How can a small protein hold a surface that is greasy in one place and polar or charged in the next? That is the problem posed by this site on dTDP-glucose 4,6-dehydratase. The target offers a β-strand whose backbone can pair with a strand of the binder, and beside it lie helices that mix oily side chains with polar and charged ones. Every structure and every binding effect described here is computed; none has been measured.

Target sequence: MRSFGVRATISNCSNNYGPYQHVEKFIPRQITNLIDGVRPRLYGAGHQIRDWIHVADHNRAVWDILDRGRIGQTYLIGADGELDNRTVVELLLAEFGRDPGDFDHVTDRPGHDQRYAIDATLLRTELGWRPHYGDFRAGLAATVAWYRDNEAWWRPQKEHTERAYAAAGEKVL

Starting binder sequence: MQVINYRLSASEIPEEVKKSKKVKYVTDDDVDGIDFYDGDGGVSYIIKKVSDDEVRLSVIFNN

A model of the two together, with the target as the first chain:
């Protein structure tokens, strides 16, 4: 790629959640399991922490940066949504009216456990950006509703996705 | 996720971007419905036309 350096803005964001996330991803996988009456699958002990930001908030931030960002500047995008994976599963179970312990521990996935520290002060102060889903519980509820209402979008990929996890050796512990 | 946003003329769009199977062309009406995520973890592109001569190119790096 040729460098366009002086005519660019950059963003780095935390973990996205919300509509149109592939069912292989942590949150949509658990939502679609719950829709199908299958217990959520928590990878390992579930102590991994992520800063979760709703895709609509992320997308709006990217457009704000594209339209009004200072050339040459990097903007960090985050919504102060730091939660461990166990807490996310418990919140999802509550959204479906199920016991907070109604999940399986499964084989942990290879990957980075590194926690992001995201400081969105520049984005907020220079561009006036504010998250609409700053309350993670509200964003999660909206995401559950979206997957309930959009089964035609994700159902075709669900069977293949679950076969892939099984073929990769995922085991209930 | 990292996004690099370039302000380009239409003639400056690299050929590799135009030929990519991971390029989306969008308008202002698409903002809330755009999925920047690519499940393959690769590089994807979004092109937004601003005027006859000006485009915005977003290069999305999915980790």
């Amino acid at each position: 790629m040729r460098s366009f350096g002086v005519r660019a803005t950059i963003s780095n964001c935390s973990n996205n959640y919300g509509p149109y996330q592939h069912v292989e991803k942590f949150i949509p996988r658990q939502i679609t399991n719950l829709i199908d009456g299958v217990r959520p699958r928590l990878y390992g002990a579930g102590h991994q922490i992520r800063d979760w930001i709703h895709v609509a908030d992320h997308n709006r931030a990217v457009w704000d940066i594209l339209d009004r960002g200072r050339i040459g500047q990097t903007y960090l995008i985050g919504a102060d949504g730091e939660l461990d994976n166990r807490t996310v599963v418990e919140l999802l179970l509550a959204e479906f009216g199920r016991d907070p312990g109604d999940f399986d521990h499964v084989t942990d996935r290879p990957g980075h456990d590194q926690r992001y520290a995201i400081d969105a002060t520049l984005l907020r102060t220079e561009l006036g950006w504010r998250p609409h889903y700053g309350d993670f519980r509200a964003g999660l509820a909206a995401t559950v509703a979206w997957y309930r209402d959009n089964e035609a979008w994700w159902r075709p990929q669900k069977e293949h996705t679950e076969r892939a996890y099984a073929a990769a050796g995922e085991k209930v512990l | 996720m990292q996004v690099i946003n370039y302000r380009l003329s239409a003639s400056e769009i690299p050929e590799e971007v135009k030929k990519s199977k991971k390029v989306k062309y969008v308008t202002d009406d698409d903002v809330d419905g755009i999925d920047f995520y690519d499940g393959d973890g690769g590089v994807s592109y979004i092109i937004k036309k601003v005027s006859d001569d000006e485009v915005r190119l977003s290069v999305i790096f999915n980790n």

On the target, the strand runs from Arg7 to Asn16, and the helical face includes Val55, Asn59, Val62, Trp63 and Leu66. The binder lays its first strand, Met1 to Leu8, along the target's strand, while its loop around residues 31 to 39 faces the helices. The starting binder is the first baseline.

The first step combines M1K, E12W and F36H. In the baseline, binder Met1 pairs backbone to backbone with target Cys13 and packs on His58, Glu12 forms a salt bridge with target Arg7, and Phe36 packs on target His58, Asn59 and Val62. Does the M1K + E12W + F36H variant outperform the baseline at binding?

Prediction: No, it underperforms by a wide margin, and the baseline stays. The model gives no reliable pose, so the new contacts are unknown. One likely cost is the negative charge at 12, which tryptophan cannot supply to target Arg7.

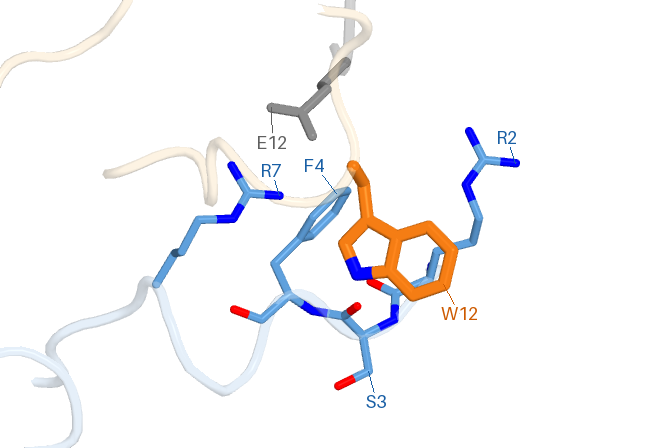
E12W near target Arg2, Ser3, Phe4 and Arg7, with the old side chain gray, the new one orange and target residues blue, the variant laid onto the earlier pose. Throughout, dashed lines are the polar contacts of just the one model drawn; the description keeps to bonds found in a majority of the models.

The next step combines R7Y and Y37F. Binder Arg7 sits mid-strand, paired with the backbone of target Arg7, hydrogen bonded to the backbone of Leu66 and Gly69, and packed on Ile71. Binder Tyr37, in the loop, packs on and hydrogen bonds to target Lys25. Should R7Y + Y37F go into the affinity-maturation round?

Prediction: Yes; it seems to boost binding greatly, and both substitutions enter the baseline. Tyr7 keeps the backbone pairing, packs on target Arg7, Ala8, Thr9, Leu66 and Ile71, and hydrogen bonds to Thr9 and to the backbone of Ile65 and Leu66. Phe37 now packs on a patch from Asn16 to Gln21 and on Val55. The Glu12 salt bridge is lost. Tyr7 probably helps by removing a positive charge that faced target Arg7, though the two changes are not separated.

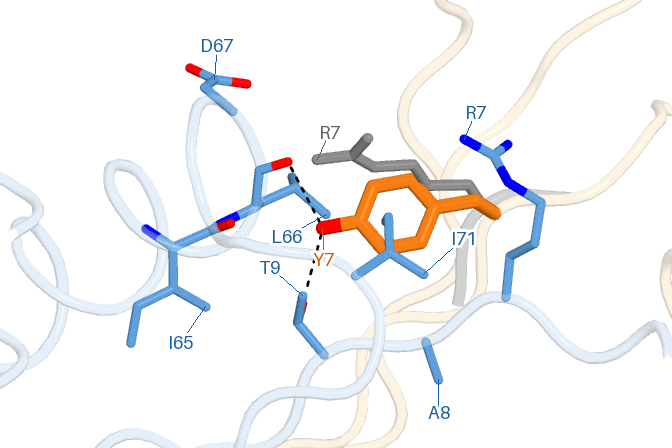
R7Y with target Arg7, Ala8, Thr9, Ile65, Leu66, Asp67 and Ile71.

Now take I34L and F37L, both in the loop. Binder Ile34 packs on target Trp63 and has a backbone hydrogen bond to Asn59; Phe37 covers the Asn16 to Gln21 patch and Val55. Rank I34L + F37L against the baseline: which binds the target more strongly?

Prediction: The baseline is expected to bind far more strongly, and it stays. No dependable pose emerges for the variant. Leucine is greasy but has no aromatic ring, which may matter at 37; the effect of I34L cannot be told apart.

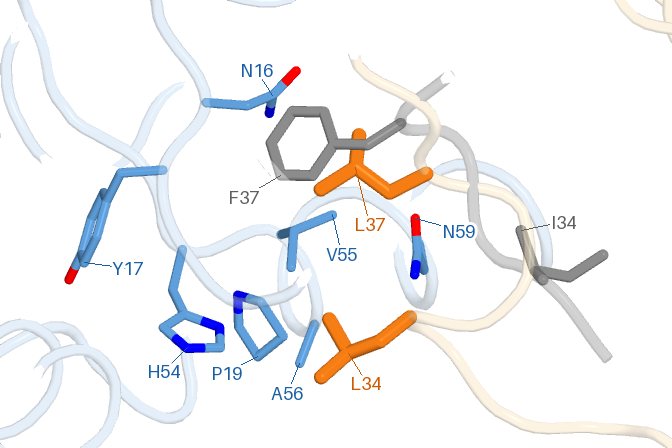
F37L and I34L near target Asn16, Tyr17, Pro19, His54, Val55, Ala56 and Asn59, the variant laid onto the earlier pose.

This step joins Y6K, Y7R and F37M. Binder Tyr6 packs on target Val6 and Ala8, Tyr7 has the broad contacts it gained above, and Phe37 still covers its patch. Would you kindly say whether the Y6K + Y7R + F37M variant is a gain or a loss for binding, in your view?

Prediction: Seemingly a loss, and a large one; the baseline is unchanged. Again the pose is too uncertain to read contacts from. Two new positive charges close to target Arg7 would be expected to repel it.

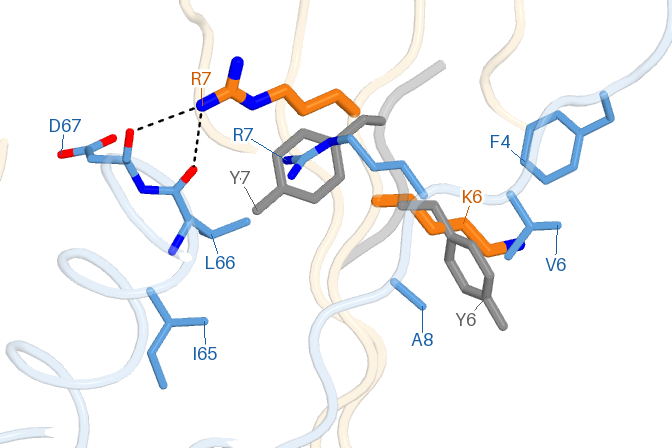
Y7R and Y6K with target Phe4, Val6, Arg7, Ala8, Ile65, Leu66 and Asp67.

G33L and D38S come next. Neither binder Gly33 nor Asp38, both in the loop, has a steady contact with the target. Is the binding of the binder to the target lower or higher after G33L + D38S?

Prediction: Higher, by a clear margin, and both substitutions are carried forward. Leu33 packs on target Val62 and Trp63 and gains a backbone hydrogen bond to Asn59, while Ser38 still touches nothing steadily. Phe36 loses its packing on Val62, and Arg56 its hydrogen bond to the backbone of Leu66. The likely benefit is a greasy side chain meeting greasy neighbors, where glycine has none to offer.

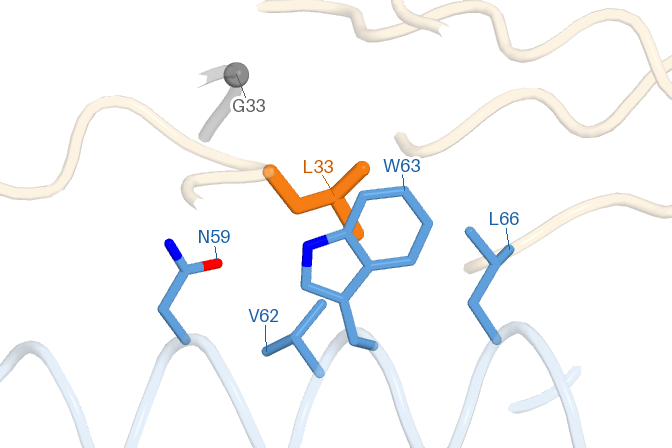
G33L near target Asn59, Val62, Trp63 and Leu66, with the old binder laid onto the new pose.

I'm planning to introduce N5F + D32Q. Binder Asn5, in the first strand, pairs with the backbone of target Thr9, adds a further hydrogen bond to that residue, and packs on Leu66. Asp32, in the loop, only grazes target Asn59. What happens to binding?

Prediction: Binding decreases sharply, so the baseline holds. Phe5 packs on target Ile10, Val62, Ile65 and Leu66, and Gln32 gains a backbone hydrogen bond to Asn59. Yet both of Asn5's hydrogen bonds to Thr9 vanish, and Tyr7 also loses its contacts with Thr9. Phenylalanine probably adds grease at the price of polar contacts.

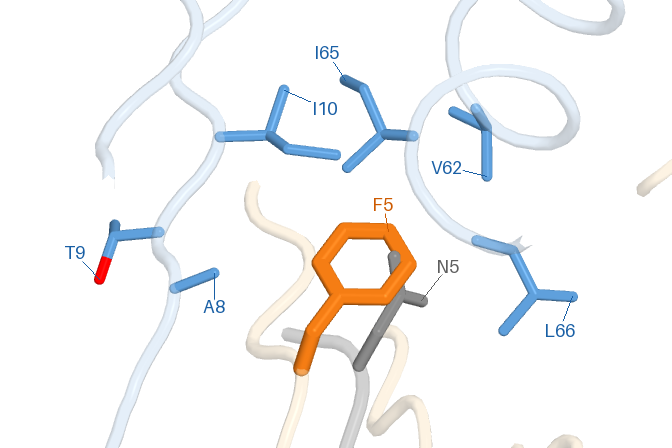
N5F with target Ala8, Thr9, Ile10, Val62, Ile65 and Leu66.

Consider Q2K and I34T. Binder Gln2, near the start of the strand, packs on target Ile10 and Asn12 and hydrogen bonds to Asn12. Ile34 now only brushes Asn59. Does the Q2K + I34T variant outperform the baseline at binding?

Prediction: No, it underperforms by a wide margin, and the baseline remains. The modelled pose is not trustworthy, so contacts cannot explain the drop.

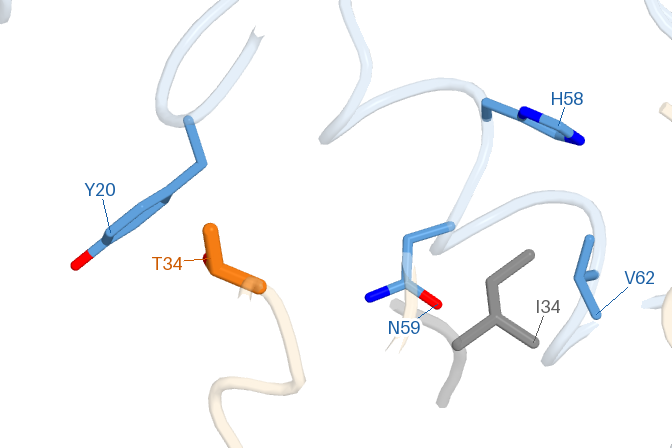
I34T near target Tyr20, His58, Asn59 and Val62, the variant laid onto the earlier pose.

Here Y6T meets L33N. Binder Tyr6 packs on target Ala8; Leu33 packs on Val62 and Trp63 and has a backbone hydrogen bond to Asn59. Should Y6T + L33N go into the affinity-maturation round?

Prediction: No; it seems to undermine binding badly, and the baseline stays. Thr6 still packs on Ala8, but Asn33 merely skims Asn59. Phe37 and Gly39 gain backbone hydrogen bonds to target Gln21 and Lys25, while Tyr7 loses contacts with Ala8 and Thr9. Polar asparagine is probably a poor match for Val62 and Trp63.

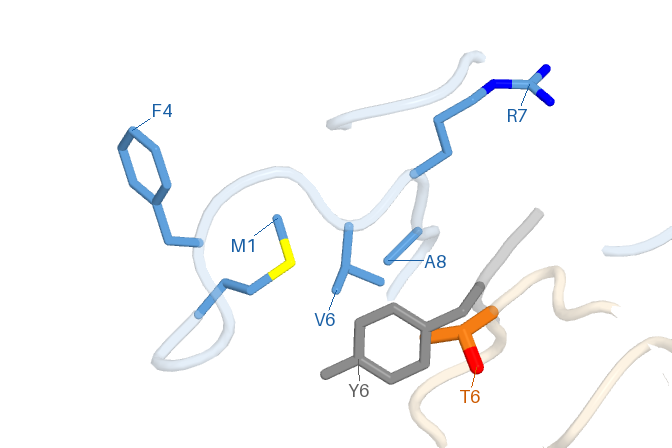
Y6T with target Met1, Phe4, Val6, Arg7 and Ala8.

E12F and E16S change two binder residues, one in a loop and one in the helix, that have no steady contact with the target. Rank E12F + E16S against the baseline: which binds the target more strongly?

Prediction: The baseline is expected to bind much more strongly, and it is kept. Phe12 and Ser16 touch nothing steadily either. Elsewhere binder Glu54 gains a salt bridge with target Arg7, but Tyr7 loses contacts with Ala8 and Thr9. Why distant changes should cost so much is not clear from the contacts.

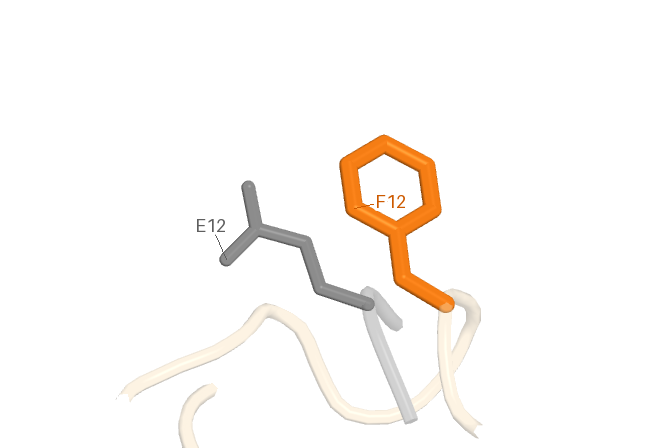
E12F, with no target residue close enough to be drawn.

Q2M is paired with P14D. Binder Gln2 packs on target Ile10 and Asn12 and hydrogen bonds to Asn12; Pro14, in a loop, has no steady contact. Would you kindly say whether the Q2M + P14D variant is a gain or a loss for binding, in your view?

Prediction: Seemingly a loss, a plain one, so the baseline stands. Met2 keeps the packing but not the hydrogen bond, and Asp14 still touches nothing steadily. Ile34 newly packs on target Ala56, and Ser38 hydrogen bonds to the backbone of Pro19. These contacts do not settle which change does the harm.

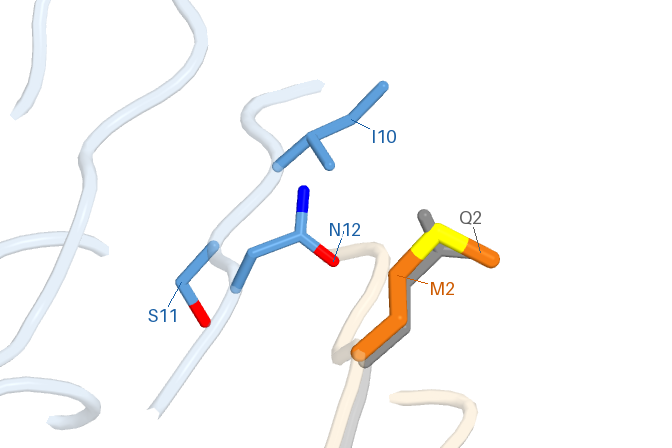
Q2M with target Ile10, Ser11 and Asn12.

Y7R returns, now with S58N. Binder Tyr7 has its wide contacts with target residues Arg7 to Thr9, Ile65, Leu66 and Ile71; Ser58, on the last strand, just grazes Leu66. Is the binding of the binder to the target lower or higher after Y7R + S58N?

Prediction: Lower, by a wide margin, and the baseline is unchanged. Arg7 keeps the backbone pairing, hydrogen bonds to the backbone of Leu66 and Gly69, and packs on Ile71, but drops the packing on target Arg7, Ala8, Thr9 and Leu66. Asn58 makes only fleeting contacts. Placing positive charge opposite target Arg7 is again a likely cost.

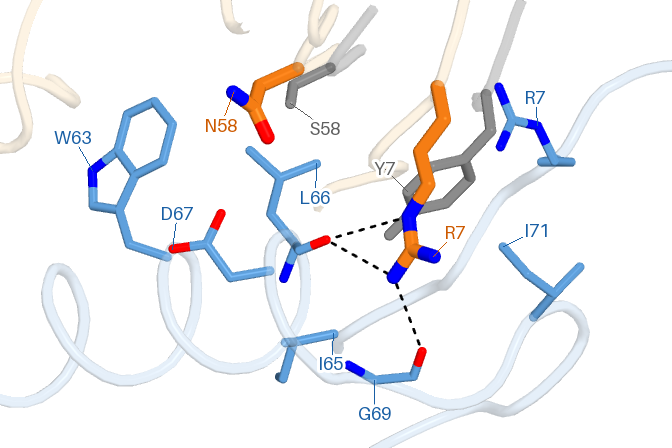
Y7R and S58N near target Arg7, Trp63, Ile65, Leu66, Asp67, Gly69 and Ile71.

I'm planning to introduce Y6E + E12Q + D32N. Binder Tyr6 packs on target Ala8, Glu12 has no steady contact, and Asp32 grazes Asn59. What happens to binding?

Prediction: Binding decreases sharply, and the baseline holds. Glu6 and Gln12 make no steady contact, and Asn32 only skims Asn59 and Trp63. Tyr7 loses its hold on Ala8 and Thr9. Charged glutamate is probably a poor stand-in for tyrosine beside Ala8.

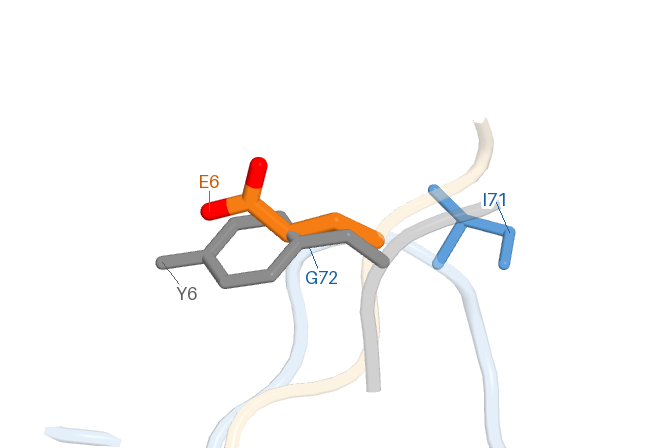
Y6E with target Ile71 and Gly72, the old binder laid onto the new pose.

I4P and Y6F both fall in the first strand, where binder Ile4 packs on target Ile10 and Tyr6 on Ala8. Does the I4P + Y6F variant outperform the baseline at binding?

Prediction: No, it underperforms clearly, and the baseline stays. The whole pose shifts: Phe6 packs on target Ile71, Pro4 touches nothing steadily, and Glu12 regains its salt bridge with target Arg7. Met1 loses its contacts with Cys13 and His58, and Gln2 its packing on Ile10. Losing these greasy and backbone contacts probably outweighs the gains.

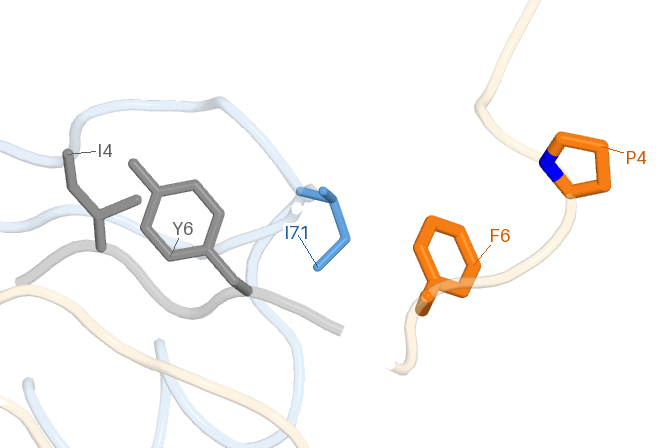
Y6F and I4P near target Ile71, the old binder laid onto the new pose.

Y6K reappears, this time with D32N. Binder Tyr6 packs on target Ala8 and Asp32 grazes Asn59. Should Y6K + D32N go into the affinity-maturation round?

Prediction: No; it seems to undermine binding clearly, and the baseline remains. Lys6 packs on target Ile71, Asn32 still makes only slight contact, and the pose shifts much as in the previous step, with the same losses at Met1 and Gln2. A charged lysine probably fits less well beside Ala8 than tyrosine does.

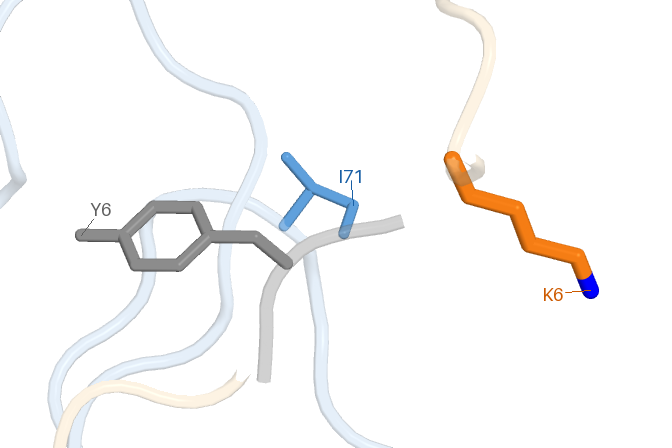
Y6K near target Ile71, the old binder laid onto the new pose.

M1Y, V3L and F37W each enlarge a side chain. Binder Met1 pairs with target Cys13 and packs on His58, Val3 pairs with Ser11 and packs on Val62, and Phe37 packs on Val55. Rank M1Y + V3L + F37W against the baseline: which binds the target more strongly?

Prediction: The baseline is expected to bind far more strongly, and it stays. Tyr1 and Leu3 keep the old contacts, and Trp37 spreads over Asn16, Tyr17, Tyr20, Gln21 and Val55. Meanwhile Leu33 loses Trp63 and its backbone hydrogen bond to Asn59, and Tyr7 loses Leu66. The added bulk may disturb these neighbors.

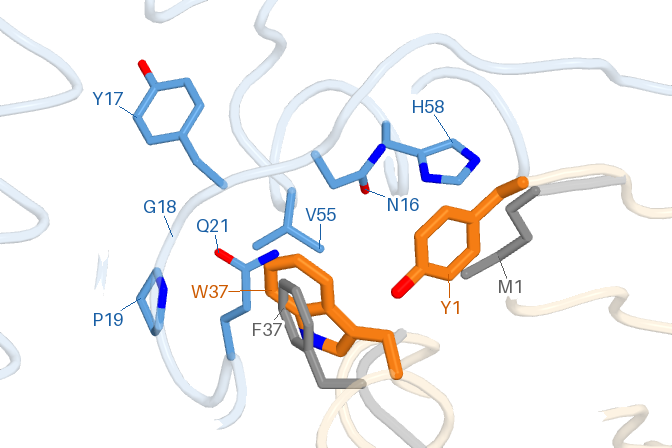
F37W and M1Y with target Asn16, Tyr17, Gly18, Pro19, Gln21, Val55 and His58.

This step brings Y6L, L8F and L33I. Binder Tyr6 packs on target Ala8, Leu8 has no steady contact, and Leu33 packs on Val62 and Trp63 with a backbone hydrogen bond to Asn59. Would you kindly say whether the Y6L + L8F + L33I variant is a gain or a loss for binding, in your view?

Prediction: Seemingly a loss, a plain one, and the baseline is kept. Leu6 and Ile33 make only slight contacts, and Phe8 none that last. Ile33 is as greasy as leucine but differently shaped, which may be why it no longer reaches Val62 and Trp63.

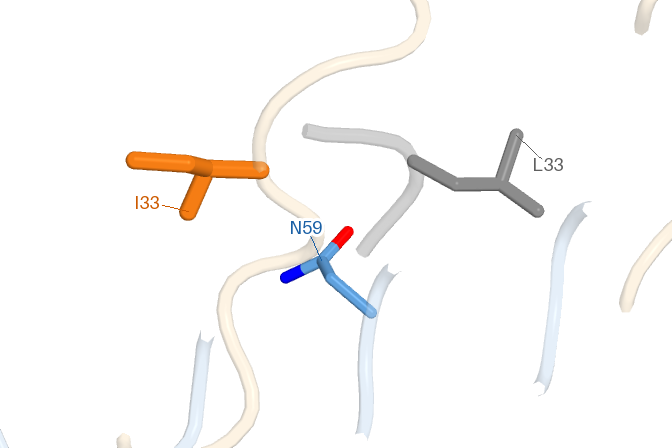
L33I near target Asn59, the old binder laid onto the new pose.

Q2K and I34T come back together, joined by S58L. Binder Gln2 contacts target Ile10 and Asn12, Ile34 brushes Asn59, and Ser58 grazes Leu66. Is the binding of the binder to the target lower or higher after Q2K + I34T + S58L?

Prediction: Higher, by a clear margin, and all three substitutions join the baseline. Lys2 packs on Ile10, Thr34 on Val55 and Asn59, and Leu58 on Leu66. Phe37, Ser38 and Gly39 gain backbone hydrogen bonds to target Gln21, His22 and Lys25. Since Q2K + I34T alone fares far worse, S58L makes the difference in this setting, probably through greasy contact with Leu66.

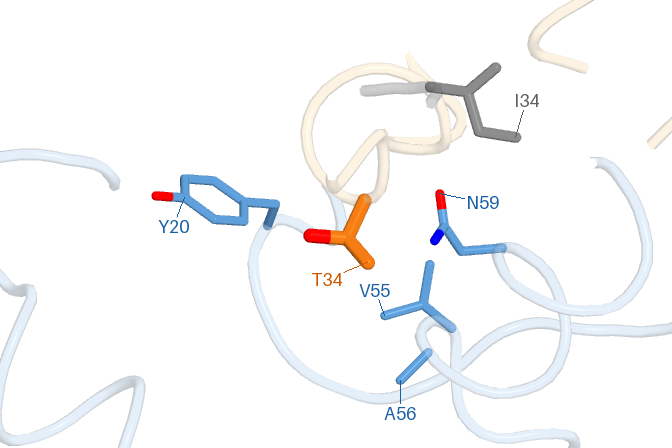
I34T with target Tyr20, Val55, Ala56 and Asn59, the old binder laid onto the new pose.

The last baseline is the best design overall, predicted to bind far more strongly than the start. It carries Q2K, R7Y, G33L, I34T, Y37F, D38S and S58L.

Final binder sequence: MKVINYYLSASEIPEEVKKSKKVKYVTDDDVDLTDFFSGDGGVSYIIKKVSDDEVRLLVIFNN

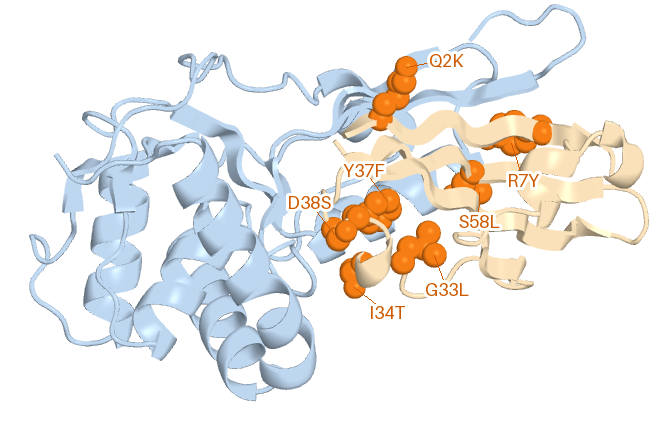
The whole final complex, target pale blue and binder pale orange, with side chains that differ from the start as orange spheres.

What does this target want from a binder? The predictions favor a first strand that stays paired with the target's strand: Met1, Val3, Asn5 and Tyr7 all take part. Position 7 wants tyrosine, and arginine there does worse each time, though always in company. Position 6 also favors tyrosine; lysine, threonine, glutamate, phenylalanine and leucine all appear in losing combinations. Asn5 seems worth keeping for its hydrogen bonds to target Thr9.

Against the helices, the predictions favor leucine at 33, facing Val62 and Trp63, and leucine at 58, against Leu66. Position 37 favors phenylalanine over leucine, methionine or tryptophan, again with other changes present. Lysine at 2 and threonine at 34 are acceptable only alongside Leu58, as far as these steps show.

What to avoid is extra positive charge near target Arg7, polar side chains at 33, and changes that loosen Met1 or Tyr7. Residues without direct contact deserve care too: combinations that alter Glu12 all lose, for reasons the contacts do not fully reveal.